The target is a response regulator receiver protein: MAKILLVEDNEMNRDMLSRRLMRRGYEVSIAIDGESGLALVGTEKPDLILMDMSLPILDGWEVTRRLKANPLTQRIPVIALTAHAMSSDRDKAMEAGCDDYDTKPVELPRLLEKIEALLTMSASPSGEV

The starting binder is a nanobody (VHH): QVQLQESGGGSVQAGGSLTLSCAASGYPISTLRMGWFRQAPGKENEGVAAIRAYGGYTTYADSVKGRFTISRDNAKDTVYLRMNSLKPEDTAIYYCASYSTDAETLESKLYWGQGTQVTVSS

The two are predicted to dock like this:
Amino acid sequence: MAKILLVEDNEMNRDMLSRRLMRRGYEVSIAIDGESGLALVGTEKPDLILMDMSLPILDGWEVTRRLKANPLTQRIPVIALTAHAMSSDRDKAMEAGCDDYDTKPVELPRLLEKIEALLTMSASPSGEV
Amino acid sequence: QVQLQESGGGSVQAGGSLTLSCAASGYPISTLRMGWFRQAPGKENEGVAAIRAYGGYTTYADSVKGRFTISRDNAKDTVYLRMNSLKPEDTAIYYCASYSTDAETLESKLYWGQGTQVTVSS
């Protein structure tokens, strides 16, 4: 069972997305800001992170840079969730080290395909197909 | 569409070195997440090394850490896997893979090469 960390400060977005992911068999942990997101990565050890980039105070770009600079967490794929798929946001996400990006509001079938592909790409040496 | 072609495989004695190449076409590799996977006879496919788009962050399986190095040359649209201190356990078909996102549709695709054989004899 893959574990997803959702970092999202909007309650409605958290509730809707986490419930839909859980129905698909994912275990979901929730962080409501960037600082708690960093802390939960260490304790929850997620297989993938969904990162809202518009977080207050410590934004998702900076959280991602820190995760990717740390050898203990840099392997974890990060999907950026942005308000727009503008070339500048895409470039910022990729430069911060995100593995993919998508837009809000979420189109779940497309997001699920990204999640599955990235889990495949990051399969451990003991990996299940 | 991304097309991937691996090369550089072959036979080598234990302790030897090989460098695999993966030529990509269809997208600039600077925009692609690239990786190497391997499948030994009777074993499941396993990830070996990956390099992320843009920033170039690399990750490695524990079994190859310190021995293998992934790198890329954006001007040649080519990703490399330099394999040093090879062991018989490294014998496998090595596959290049790429992951990209279409900027207009936001759809993402995972593409695989045809594979190249690496054989390490004792």

Residues are numbered sequentially along each chain, not by an antibody scheme. None of these binders has been made or tested, so all structures and binding effects are predictions.

The site combines polar and hydrophobic surfaces. The binder's CDR2 lies near target K68, Q74 and R75. Its CDR3 hydrogen-bonds to target D100 and K114 and covers a helix bearing A117, L118, T120 and M121. CDR1 and framework residue F37 also reach target M121.

## Variant 1: positions 57 and 109

For binding to the target, Y to I at position 57 with K to R at position 109 is predicted to be inconsequential. In CDR2, Y57 rests against target K68, whereas isoleucine only grazes target Q74. Position 109, in CDR3, makes no lasting contact with either side chain. The starting design stays.

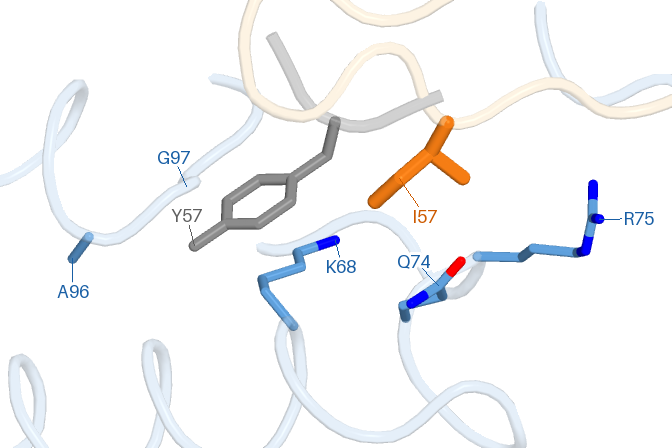
Y to I at position 57 near target K68, Q74 and R75, with the old side chain gray, the new one orange and target residues blue. These views use one predicted model apiece and draw its polar contacts as dashes; the text follows the consensus of the predictions, so the two can differ.

## Variant 2: positions 34 and 35

M to K at position 34 with G to Y at position 35 makes for an essentially unchanged binder in the model. Both original CDR1 residues brush target M121. Lysine loses that touch, while tyrosine lies against the methionine. The binder repositions, gaining contact with target D99 and D100 but losing its hydrogen bond from S108 to target K114. Gains and losses may cancel, and neither substitution is kept.

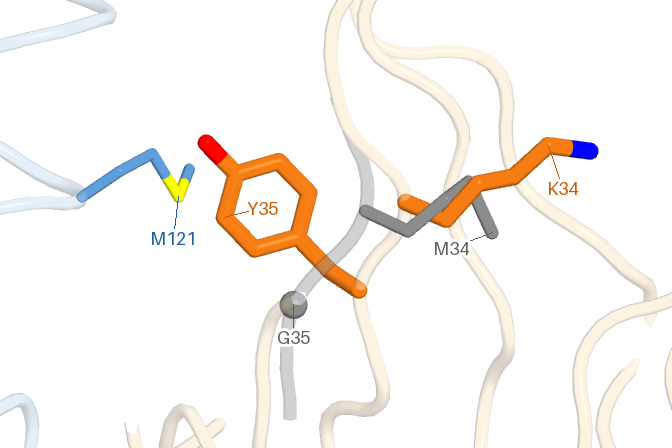
G to Y at position 35 and M to K at position 34, with target M121.

## Variant 3: positions 59 and 99

Given T to Y at position 59 and Y to N at position 99, the model expects diminished binding. In CDR2, tyrosine keeps threonine's contact with target R75 and adds a hydrogen bond to its backbone. In CDR3, Y99 hydrogen-bonds to target D100 and covers A117 and L118, which the shorter asparagine scarcely reaches. That loss is a plausible cause, though the pair does not isolate it. Both are dropped.

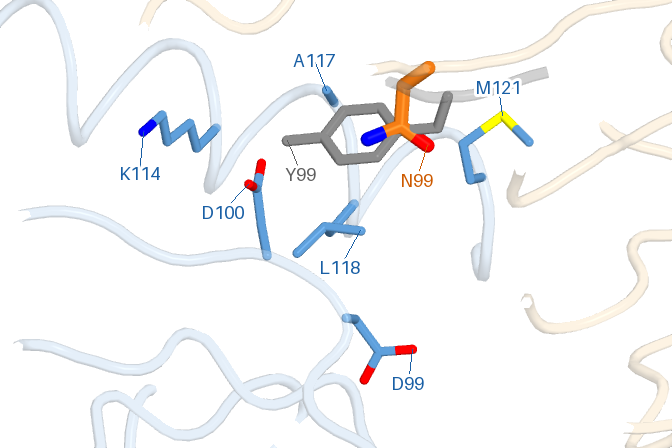
Y to N at position 99, with target D100, A117 and L118.

## Variant 4: positions 53 and 108

Introduced together, A to M at position 53 and S to D at position 108 are a major setback for predicted binding. A53, in CDR2, has no stable target contact, while S108, in CDR3, hydrogen-bonds to target D100 and K114. The variant cannot be placed reliably on the target. Aspartate may repel target D100, but the methionine could also contribute. Neither is kept.

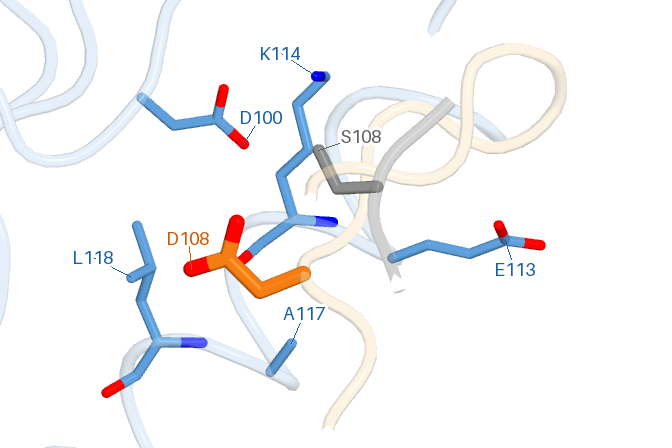
S to D at position 108, overlaid on the earlier design's pose, with target D100 and K114.

## Variant 5: position 33

When R to F at position 33 is introduced, predicted binding improves. This CDR1 arginine forms a salt bridge with target D99 and touches M121. Phenylalanine gives up the bridge and lies against both L118 and M121. Covering these hydrophobic side chains seems worth more than the charge pair, perhaps because partly burying an arginine costs hydration. This becomes the best design so far.

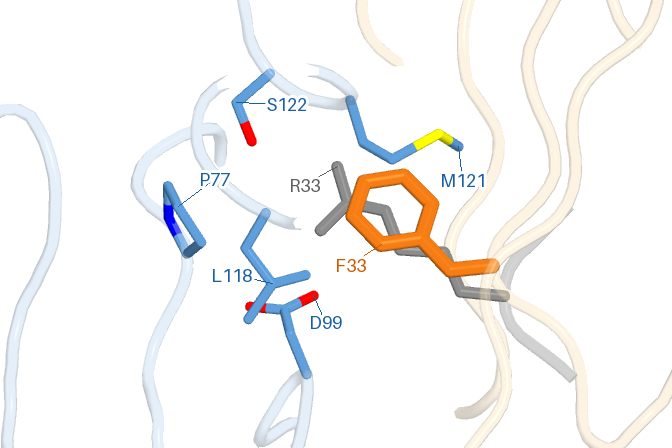
R to F at position 33, with target D99, L118 and M121.

## Variant 6: positions 33 and 110

With F to L at position 33 and L to I at position 110, predicted binding goes up. L33 keeps target M121 but lets go of L118. In CDR3, I110 adds target A117 to the T120 and M121 that leucine touches. Binder F37, A97 and Y99 also gain contacts on this helix, although R52 loses a hydrogen bond to the target R75 backbone. A closer fit to the helix may explain the gain, but neither substitution can be credited alone here. Both are carried forward.

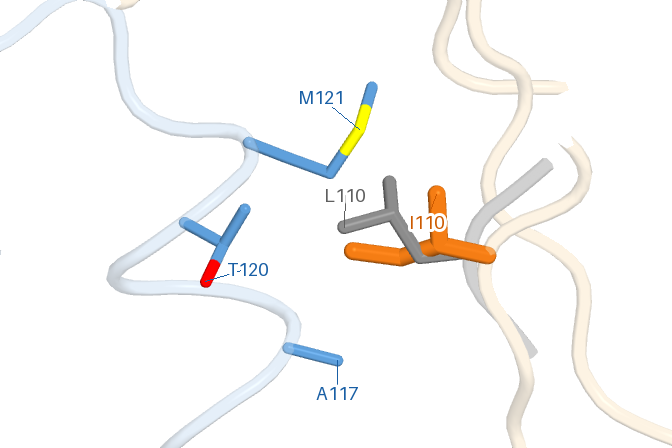
L to I at position 110, with target A117, T120 and M121.

## Variant 7: position 99

Y to K at position 99 is predicted to be very harmful to binding. Lysine replaces tyrosine's hydrogen bond to target D100 with a salt bridge and still touches A117 and L118. However, it loses target M121, and binder S108 loses its hydrogen bond to target K114. A flexible, charged chain probably substitutes poorly for a broad ring against this helix. Y99 stays.

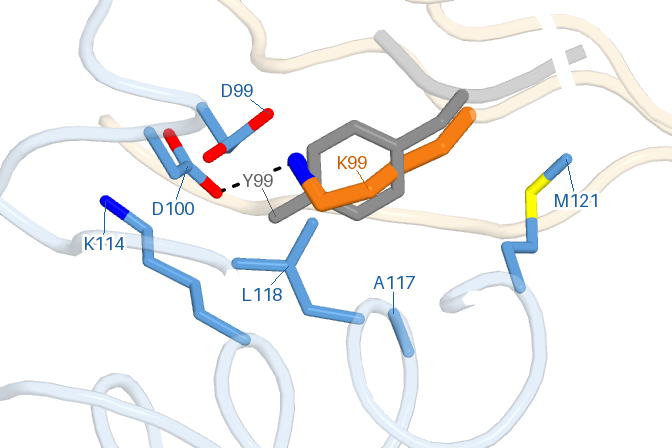
Y to K at position 99, with target D100, A117, L118 and M121.

## Variant 8: position 33

Against the target, L to V at position 33 makes for a worse binder in the prediction. Both side chains touch target M121, so the contacts alone do not explain the decline. The shorter valine may fill the space less completely. L33 stays.

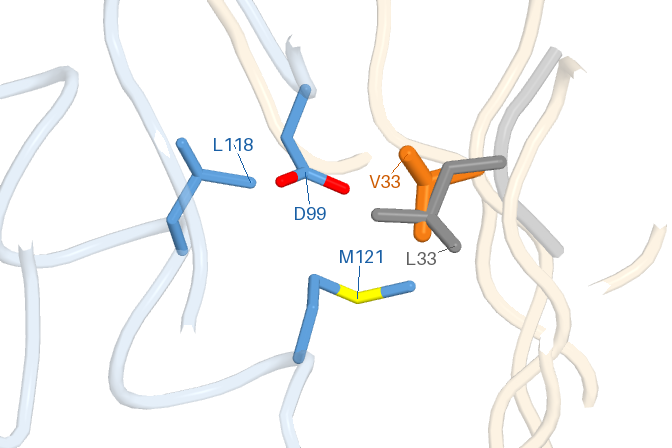
L to V at position 33, with target D99, L118 and M121.

## Variant 9: position 35

Given G to L at position 35, the model expects greatly diminished binding. Leucine presses against target M121, which glycine only skims, and the binder moves. F37 loses target T120 and M121, while R52 regains its hydrogen bond to target R75. Displacing F37 may be the cost. Bulk alone is an incomplete explanation, since tyrosine here is tolerated alongside K34 in variant 2. G35 stays.

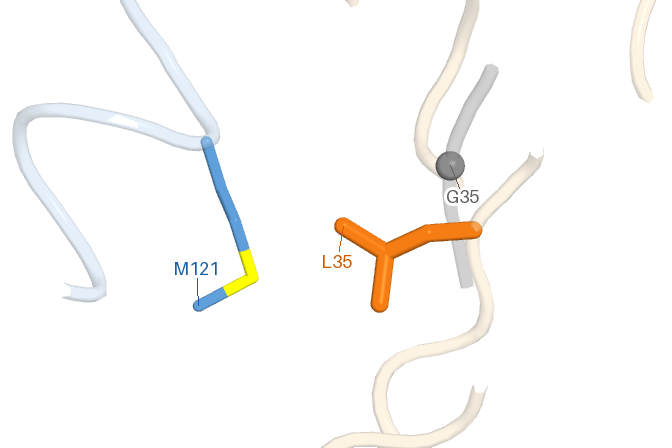
G to L at position 35, with target M121.

## Variant 10: position 108

Introduced into this binder, S to K at position 108 is a severe setback for predicted binding. Serine hydrogen-bonds to target D100 and K114, whereas the lysine variant has no dependable modelled position. With an acid and a base both close by, either charge could meet repulsion, and a larger side chain may not fit. That reading also suits variant 4. S108 stays.

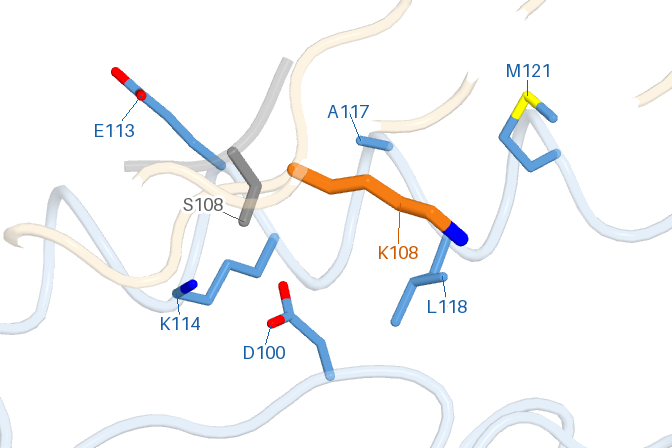
S to K at position 108, overlaid on the earlier design's pose, with target D100 and K114.

## Variant 11: position 54

When Y to H at position 54 enters the best design so far, predicted binding holds steady. This CDR2 residue exchanges contact with target M94 for contact with G97, suggesting that either ring serves about equally well. Y54 is retained.

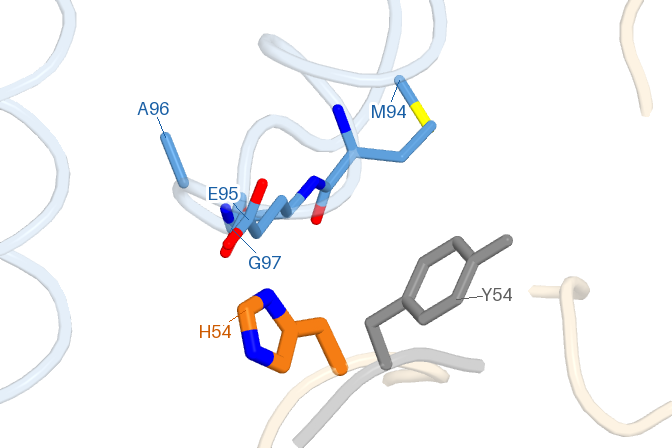
Y to H at position 54, with target M94 and G97.

## Variant 12: position 57

With Y to I at position 57, predicted binding goes up. The side chain leaves target K68 and settles against Q74 and R75. Binder R52 recovers its hydrogen bond to the target R75 backbone and sits closer against R75 and D99, while Y54 loses target M94. The compact isoleucine may let CDR2 seat better. Variant 1 shows no such gain, so the benefit may depend on the substitutions adopted since, or be masked there by R109. I57 is carried forward.

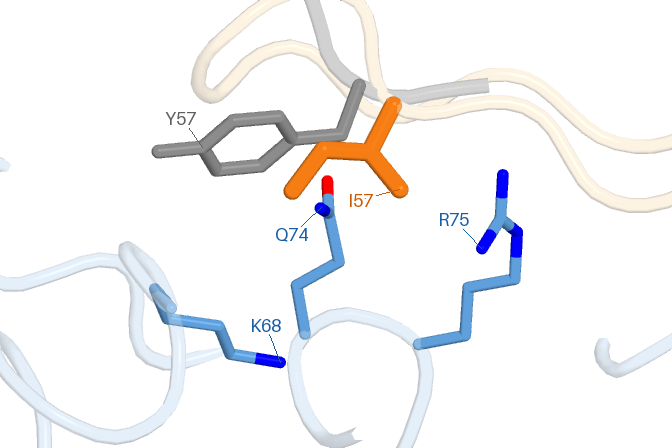
Y to I at position 57, with target K68, Q74 and R75.

## Variant 13: position 110

For binding to the target, I to L at position 110 is predicted to be very harmful. Isoleucine spans target A117, T120 and M121, but leucine reaches only M121. Binder A97 also loses target M121, and T59 loses target A123. These side chains are isomers, so branching next to the backbone probably gives the better fit. This reversal supports a role for I110 in variant 6, and isoleucine stays.

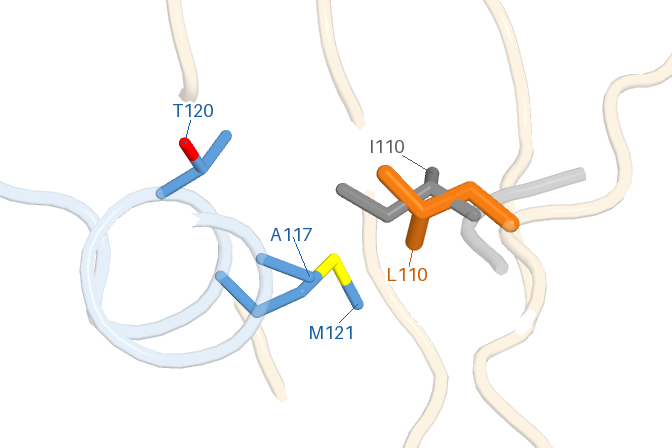
I to L at position 110, with target A117, T120 and M121.

## Variant 14: position 59

T to H at position 59 makes for a worse binder, according to the model. Threonine now rests against target A123, and histidine contacts R75 instead. A ring may suit this spot less well than a small side chain, which would also fit variant 3. T59 stays.

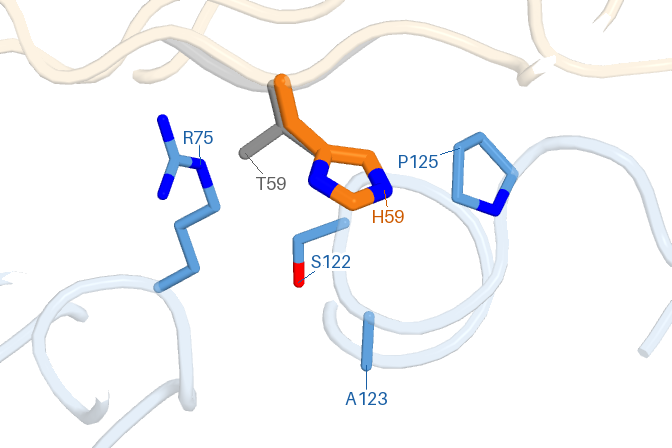
T to H at position 59, with target R75 and A123.

## Variant 15: position 103

Given A to F at position 103, the model expects essentially unaltered binding. This CDR3 alanine lightly touches target Y101. Phenylalanine reaches target R90, but binder T101 loses its contact with target Y101, perhaps offsetting the gain. A103 is retained.

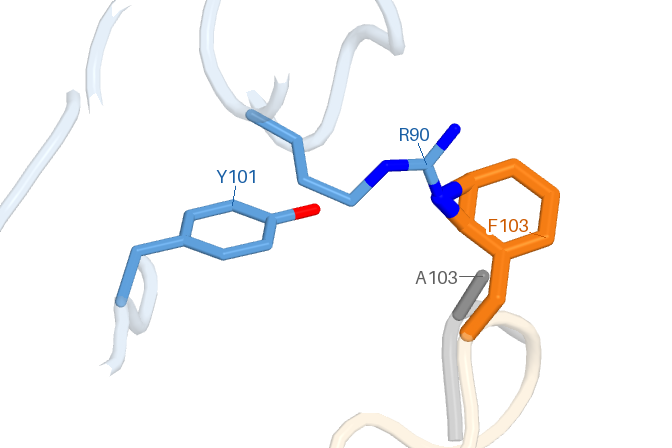
A to F at position 103, with target R90 and Y101.

## The resulting design

The overall best is variant 12: QVQLQESGGGSVQAGGSLTLSCAASGYPISTLLMGWFRQAPGKENEGVAAIRAYGGITTYADSVKGRFTISRDNAKDTVYLRMNSLKPEDTAIYYCASYSTDAETLESKIYWGQGTQVTVSS

It differs from the start by R to L at position 33, Y to I at position 57 and L to I at position 110. Its interface is modelled with confidence, and its predicted binding is far better.

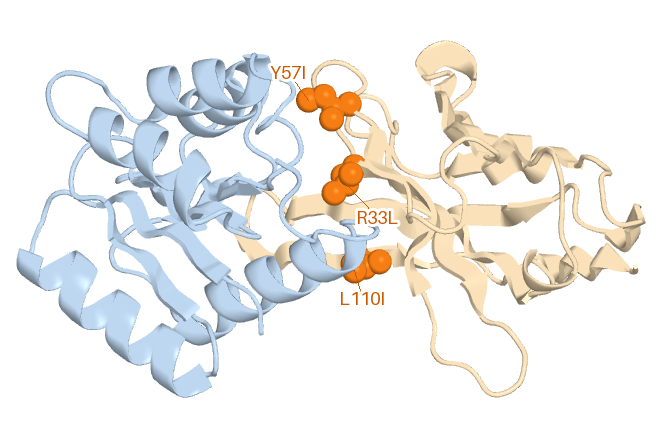
The final complex, with the target pale blue, the binder pale orange and side chains that differ from the start as orange spheres.

## What this target wants

The predictions favor closely fitted hydrophobic side chains around the target helix from A117 to M121: leucine rather than arginine or valine at binder position 33, and isoleucine rather than leucine at 110. Binder Y99 covers the same helix while hydrogen-bonding to target D100. Position 108 favors a small, neutral serine that bonds to target D100 and K114.

In CDR2, the predictions favor I57 against target Q74 and R75, with T59 kept small and R52 pairing with target D99. Positions 54 and 103 appear more tolerant. Avoid charge at 108, lysine at 99, leucine at 35 and histidine at 59. On this surface, a new salt bridge or extra contact can cost more in predicted binding than it gains when it disturbs the surrounding fit.